Engineer: How does a small helical binder cover a surface where aromatic and aliphatic side chains mix with charges and exposed backbone groups? Burying the oily parts is favorable, but polar groups that lose their water need new partners. The target is a bacterial type II restriction endonuclease DpnII-like domain-containing protein, possibly just one domain of it.

Target sequence: MKRNFDKWFSSFKANISNYQYYVDFEKVLKNVNDIKIELNILNSLLGTNNFENDFQKIVKKYPETLKCIPILLATRRHEIYISEAEETYLFSFETMNYSVEKYTNFMKQTGLSNIFQKCLINNLLDYVLGVEVGLDFHSRKNRAGLLMEKLEKMQQYLWKKLLII

Starting 79-residue minibinder: MSFEELFDKLSDDEKEFVEFILDYARENGEDMELVEEILSMIMEASDKGIDEEKFEKKLKKVKNSMLIGMLLNLYFQLN

In silico complex, binder last:
């Protein structure tokens, strides 16, 4: 038997209405919209032949685009550690705490420069929407777990009002 | 390792996200064999590492940029 995936997937039944319980799409759209301008500036790097030069030009003129970089790596943190040989660097993406050349190297070491140069994605806004869906999926899961905990503490049947079928 | 075996090792929350990814990919007309291969590579990456060139080449075949965002989110979560 060479393929069990097709059998597994044929029994898979998804209900789109159940996913609204786990993803707040209004919040996801708001999160992307809040950085839309900066993401569109970075869109100009898609397919670049000279990422290092073009990235440095953008960051020098629009340092606020740096705030978009953590979400490209699926994190909402404003600071990211990178260890390099004998040294550890803590990059800030709210304020530029290193040279533009160090941020360019950050983009290369994380593989983000490859995403831009090889044009793995056609649109950063859609890409970040997908990342935000995944991040909100975790946040909704935590809220669902909290609801289960409350039901256990409160003798349960308020829970039926909070669950969406 | 089969997709089913890799999937069964995930936490309940990870399973639900993978199910969402699969449903989204199907609803948007993606090649589900390709999506299965990419998900298998992601789920195996912590144990076996990942062939970056192969992974990148498969990701290039994905049509939907939102799906790429979800797949890379999963990759970063698991690895």
């Amino acid at each position: 038997m060479k393929r069990n995936f097709d059998k597994w997937f044929s029994s898979f039944k998804a209900n789109i209405s159940n996913y609204q319980y786990y993803v707040d799409f209004e919040k996801v759209l708001k999160n992307v919209n809040d950085i839309k301008i900066e993401l569109n500036i970075l869109n100009s790097l898609l397919g670049t032949n000279n990422f290092e030069n073009d990235f440095q030009k953008i960051v020098k003129k629009y340092p606020e685009t740096l705030k978009c970089i953590p979400i490209l790596l699926a994190t909402r943190r404003h600071e990211i550690y990178i260890s390099e040989a004998e040294e550890t660097y803590l990059f800030s993406f709210e304020t530029m705490n290193y040279s533009v050349e160090k941020y360019t190297n950050f983009m290369k070491q994380t593989g983000l420069s490859n995403i831009f140069q090889k044009c793995l994605i056609n649109n950063l806004l859609d890409y970040v929407l997908g990342v935000e869906v995944g991040l909100d999926f975790h946040s909704r899961k935590n809220r669902a777990g909290l609801l289960m905990e409350k039901l256990e503490k409160m003798q349960q049947y308020l829970w039926k009002k909070l669950l969406i079928i | 390792m089969s997709f089913e075996e890799l999937f069964d090792k995930l936490s309940d929350d990870e399973k639900e996200f993978v199910e969402f990814i699969l449903d989204y990919a199907r609803e948007n007309g993606e090649d589900m064999e390709l999506v299965e291969e990419i998900l298998s590579m992601i789920m195996e990456a912590s144990d076996k590492g990942i062939d970056e060139e192969k992974f990148e080449k498969k990701l290039k075949k994905v049509k939907n940029s939102m799906l790429i965002g979800m797949l890379l989110n999963l990759y970063f979560q698991l690895n």

Analyst: Every structure and binding effect here is a computational judgment of a modelled interface, not a measurement. Each mutant is compared with the baseline, the best design up to that point.

Engineer: What does N73E do, in the binder's helix 5?

Analyst: It is predicted to stabilize the complex greatly, and becomes the baseline. The asparagine lies against target A74 and G134 and hydrogen-bonds to the V131 backbone. The glutamate, in a shifted pose, rests on target V131, G134 and L135 and hydrogen-bonds to H138. Its longer reach and negative charge may suit that histidine. Binder F17 also gains contact with H138, and binder S65 a hydrogen bond to target N122.

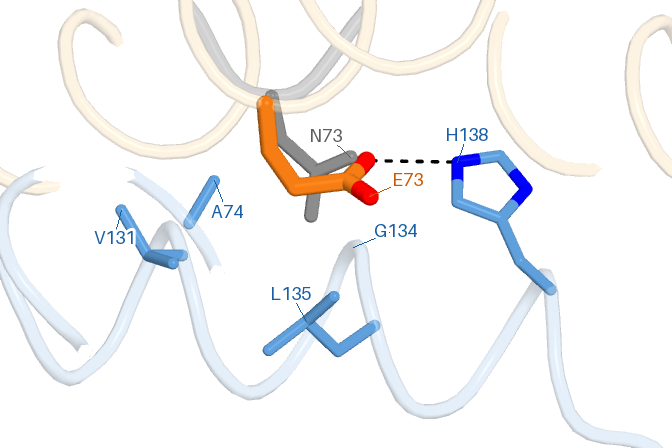
N73E, with the old side chain in gray, the new one in orange, and target A74, V131, G134, L135 and H138 in blue. Throughout, dashed lines are the polar contacts of just the one model drawn; the text goes by what most predictions agree on, which may be fewer bonds.

Engineer: And M70Q, on the same helix?

Analyst: That mutant is a far poorer predicted binder. The methionine covers target G130, while with glutamine the binder cannot be placed reliably. A glycine leaves a shallow hollow on a helix, which probably takes a nonpolar side chain more readily than an amide. M70 stays.

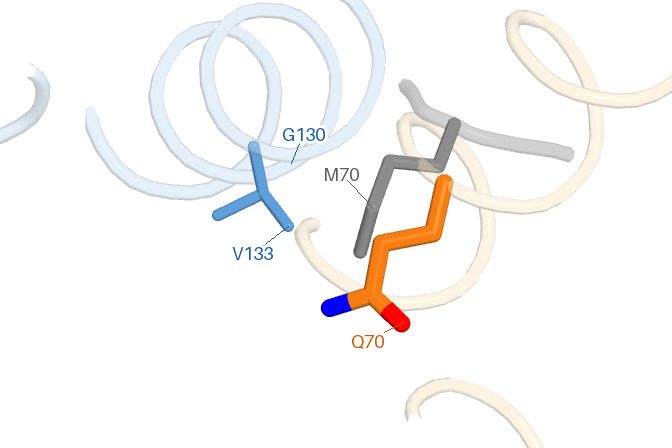
M70Q beside target G130 and V133.

Engineer: What about F7H/F20V, in helices 1 and 2?

Analyst: Predicted binding is about the same, so neither is kept. Binder position 7 has no consistent target contact before or after. F20 touches target F25, V133 and F137, whereas valine meets W8 and F12 as the binder moves. Binder E16 picks up target Y21, and E73 settles against target H138, so gains may offset losses.

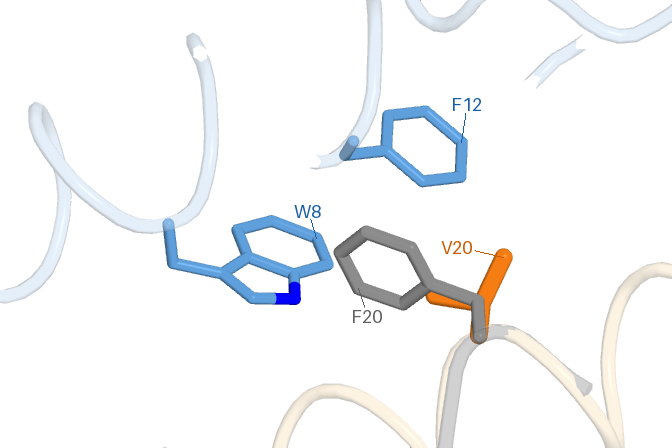
F20V near target W8 and F12, with the old binder overlaid on the new pose.

Engineer: How does K60F fare, in helix 4?

Analyst: It leaves the predicted stability essentially unchanged, and the baseline keeps K60. The lysine hydrogen-bonds to the backbone of target K118 and leans on L120. Phenylalanine lies against both, perhaps making up in packing for the hydrogen bond it cannot form.

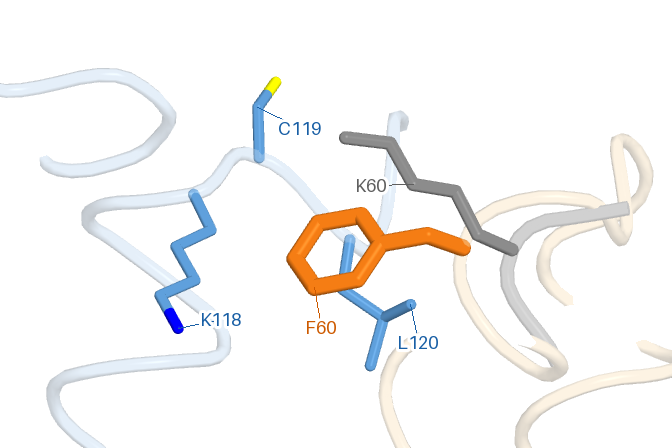
K60F with target K118, C119 and L120.

Engineer: And L22V/M66F, in helices 2 and 5?

Analyst: This is a better predicted binder, and both substitutions enter the baseline. Binder position 22 has no lasting contact in either form. M66 sits over target D126, L129 and G130; phenylalanine keeps those and extends to V133, while binder E56 gains target L120. A broader nonpolar face on that target helix is a plausible cause, though the substitutions are not separated.

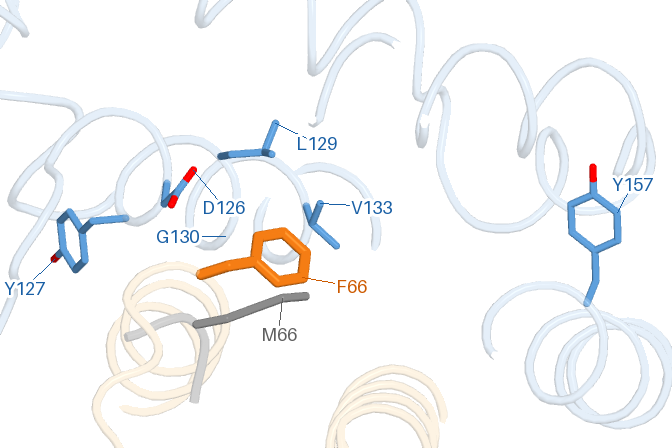
M66F among target D126, Y127, L129, G130 and V133.

Engineer: Back in helix 5, what happens with E73L?

Analyst: It is predicted to destabilize the complex, so E73 remains. Leucine still touches target V131, G134 and L135, but loses A74 and the hydrogen bond to H138. The pose changes too, taking binder F17 off target V133. Nonpolar contact alone seems not to replace what the carboxylate offers.

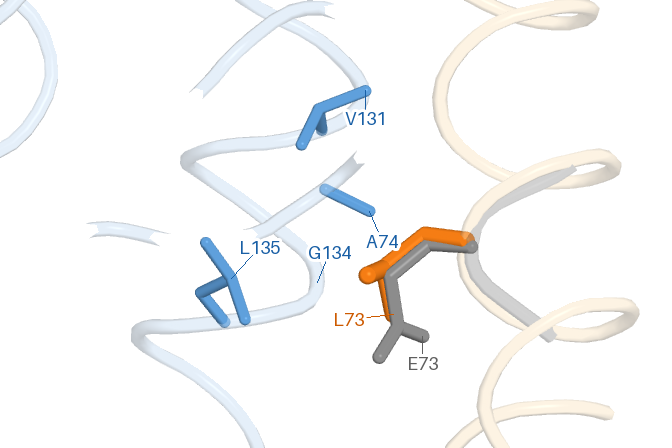
E73L with target A74, V131, G134 and L135, the old binder overlaid on the new pose.

Engineer: What about N28Y in helix 2 together with E73Q?

Analyst: N28Y/E73Q is a poorer predicted binder and is set aside. N28 hydrogen-bonds to target R3, while tyrosine finds no regular partner. Q73 loses target A74 but keeps V131, G134, L135 and the hydrogen bond to H138. Binder K60 also loses its bond to target K118. The cost could lie in the missing charge, the lost R3 bond, or both.

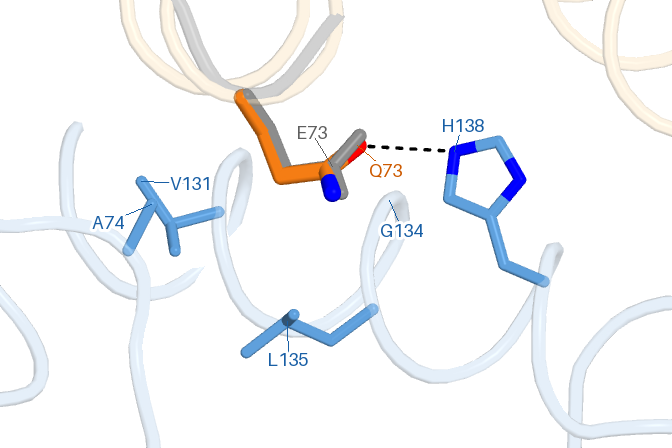
E73Q with target V131, G134, L135 and H138, the old binder overlaid on the new pose.

Engineer: And D23P/F66Q, in helices 2 and 5?

Analyst: The pair is predicted to destabilize the complex severely, and is dropped. D23 has no steady partner, and F66 covers target D126, L129, G130 and V133. The mutant has no dependable docking arrangement. Proline may disrupt helix 2, and glutamine puts a polar group on a largely nonpolar patch; either could be responsible.

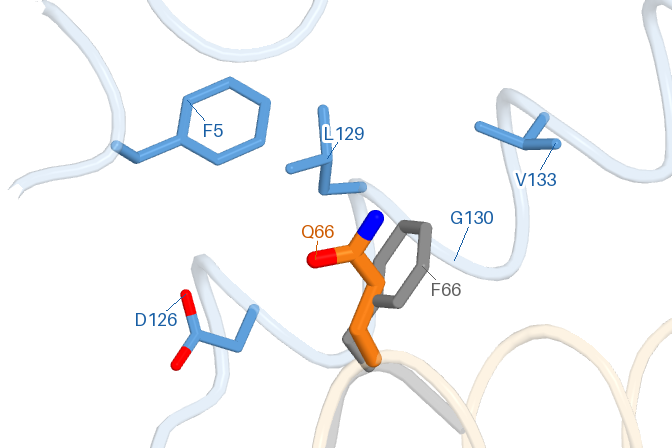
F66Q placed on the earlier design's pose, near target D126, L129, G130 and V133.

Engineer: What comes of L59Y/G69T, in helices 4 and 5?

Analyst: A much poorer predicted binder, so the baseline stands. L59 only grazes target L120, and G69 lightly brushes target Y127, G130 and V131. With both enlarged, the binder's placement becomes uncertain. The glycine may let the helices approach closely, leaving no room for branched threonine, but the tyrosine could also be at fault.

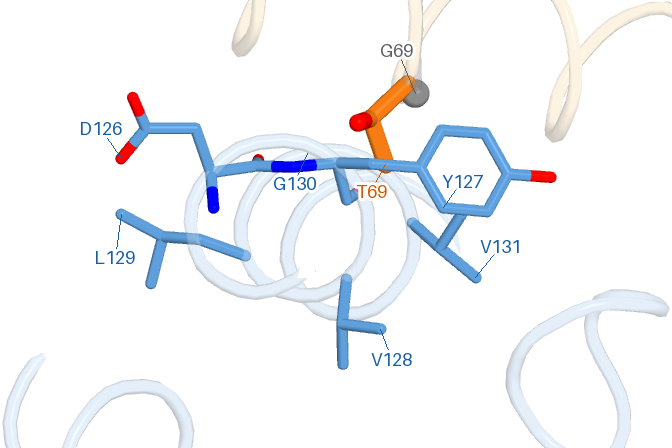
G69T placed on the earlier design's pose, facing target Y127, G130 and V131.

Engineer: How about D13R/F76L, in helices 2 and 5?

Analyst: They are predicted to destabilize the complex strongly, and neither is kept. Binder position 13 stays at the fringe, near target F137. F76 touches target L73 and A74, whereas leucine meets Q155 and L158 in an altered pose. Binder F17, E56 and K60 lose contacts too. The ring may help set the binder's orientation, although the charge reversal at 13 clouds that reading.

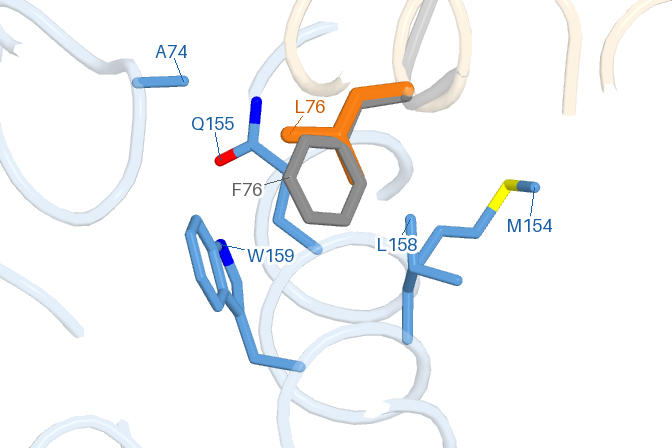
F76L with target A74, Q155, L158 and W159, the old binder overlaid on the new pose.

Engineer: What does F66R do alone?

Analyst: It makes a far poorer predicted binder, and F66 stays. The ring's seat on target D126, L129, G130 and V133 gives way to no trustworthy pose. Arginine might look like a partner for D126, but the rest of that patch is nonpolar, and burying a charge there is probably costly.

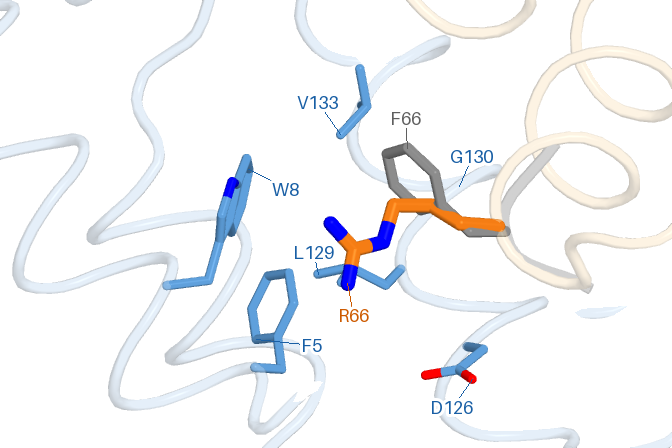
F66R placed on the earlier design's pose, near target W8, D126, L129, G130 and V133.

Engineer: And K60Y/F66T?

Analyst: This mutant is predicted to destabilize the complex greatly and is not carried forward. Y60 touches target K118 and L120 without lysine's backbone hydrogen bond. T66 bonds to the target D126 backbone and keeps L129, but loses G130 and V133. The binder shifts, trading its E56 salt bridge with target K118 for one from E52 to target K161. Since an aromatic at 60 is tolerated in K60F, threonine is the likelier cause.

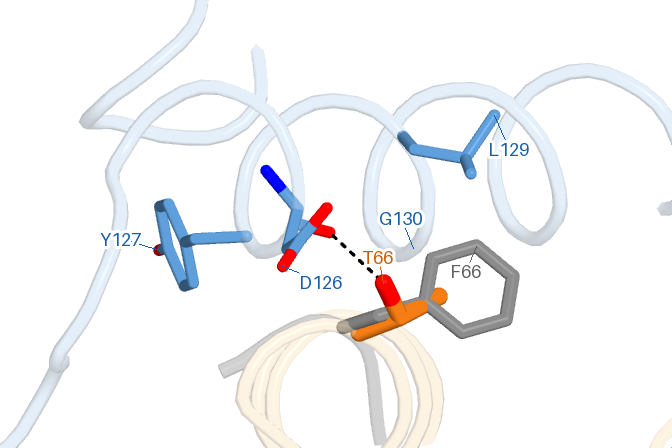
F66T with target D126, Y127, L129 and G130, the old binder overlaid on the new pose.

Engineer: What about S65V/E73Q, both in helix 5?

Analyst: It is a much poorer predicted binder, with no reliable placement, and is discarded. Baseline S65 hydrogen-bonds to target N122 and to the backbone of N122 and N123, while nestling against D126 and Y127. Valine has no hydroxyl for that job. E73Q removes the charge beside target H138, but its earlier pairing costs less, suggesting that valine contributes.

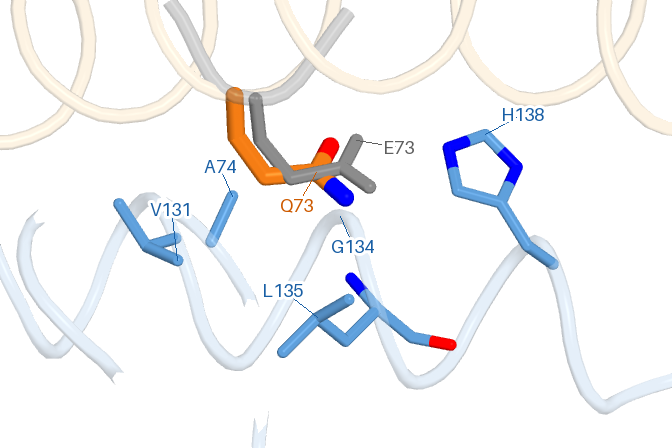
E73Q placed on the earlier design's pose, near target A74, V131, G134, L135 and H138.

Engineer: And E27I in helix 2 with S65I?

Analyst: E27I/S65I is predicted to destabilize the complex sharply, leaving the baseline as it is. E27 has no persistent target contact, whereas isoleucine at 65 removes the hydroxyl that engages the target's N122 loop and adds bulk. That points toward position 65, though there is no credible mutant pose to inspect.

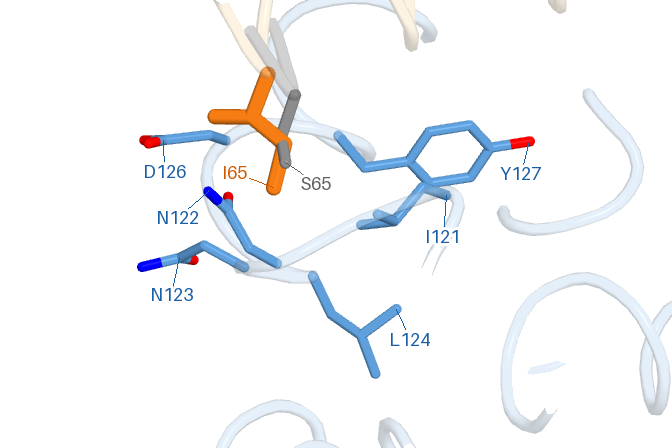
S65I placed on the earlier design's pose, beside target N122, N123, D126 and Y127.

Engineer: How does D13E/S65H compare?

Analyst: It is a far poorer predicted binder and is not adopted. Binder position 13 remains peripheral, near target F137 and R140. Histidine still hydrogen-bonds to target N122 and touches I121, but gives up N123, D126 and Y127. The binder moves, and its I68 leaves target Y127. Hydrogen bonding alone appears insufficient at 65; size probably matters too.

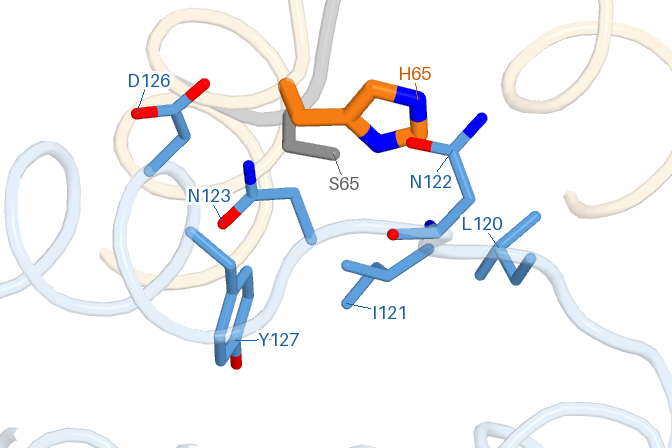
S65H with target I121, N122, N123 and Y127, the old binder overlaid on the new pose.

Engineer: What about F17S/E56F, in helices 2 and 4?

Analyst: Together they are predicted to stabilize the complex, and both join the baseline. F17 touches target V133, G134, F137 and H138; serine keeps F137 and H138 and adds a hydrogen bond to the histidine. E56 touches target L120 and forms a salt bridge with K118; phenylalanine gives up that bridge for a nonpolar cluster of L120, L162, L163 and I165. In the adjusted pose, binder D13 and E16 reach target Y22, and binder D23 hydrogen-bonds to target Y19. Either substitution, or the repositioning, could supply the gain.

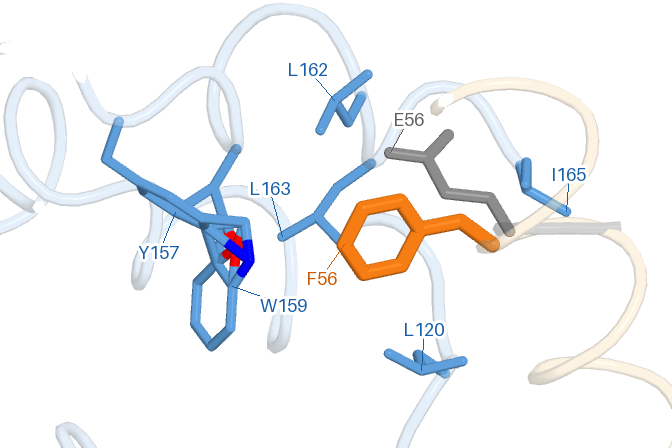
E56F with target L120, L162, L163 and I165, the old binder overlaid on the new pose.

Engineer: And S65A by itself?

Analyst: It is predicted to destabilize the complex greatly, so serine stays. Alanine retains only target Y127, losing D126 and the hydrogen bonds to N122 and N123. As the pose shifts, binder D13, F20 and I68 lose target Y22, V133 and L120, respectively. Added bulk cannot explain this result, which suggests that the hydroxyl itself matters.

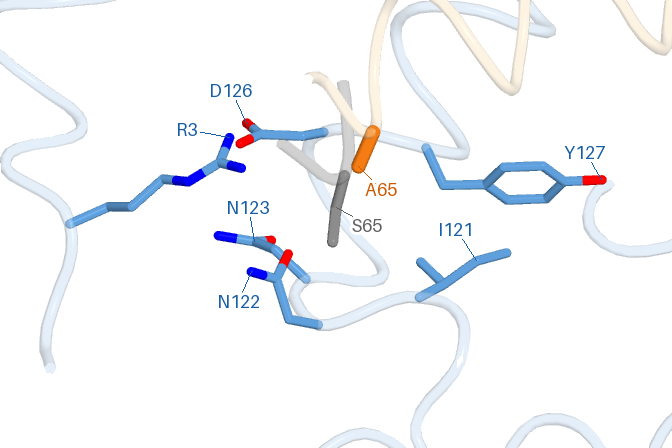
S65A beside target N122, N123, D126 and Y127.

Engineer: Which design comes out best overall?

Analyst: The one carrying F17S/L22V/E56F/M66F/N73E. It is a far better predicted binder than the start, and its interface is modelled with confidence.

Final sequence: MSFEELFDKLSDDEKESVEFIVDYARENGEDMELVEEILSMIMEASDKGIDEEKFFKKLKKVKNSFLIGMLLELYFQLN

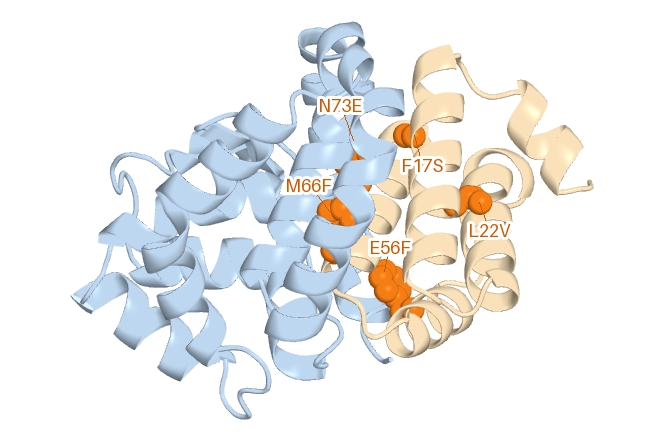
The whole final complex, with the target in pale blue, the binder in pale orange, and side chains that differ from the start as orange spheres.

Engineer: So what does this target want from a binder?

Analyst: The predictions favor a helix 5 with polar anchors flanking nonpolar packing. Binder S65 offers a small hydroxyl to the target's N122 and N123 loop, and E73 offers a carboxylate to target H138. Between them, binder F66 and M70 cover the surface around target G130. Single substitutions support each of these positions.

Around that core, they favor binder F56 against target L120, L162, L163 and I165, together with S17 beside target H138. Keeping binder G69 small and F76 aromatic looks prudent, though all of that evidence comes from paired substitutions. Binder position 60 is more forgiving, accepting lysine or phenylalanine.

The predictions argue against removing or enlarging the serine side chain at 65, putting polar or charged groups at 66 or an amide at 70, and replacing the glutamate at 73 with a neutral residue.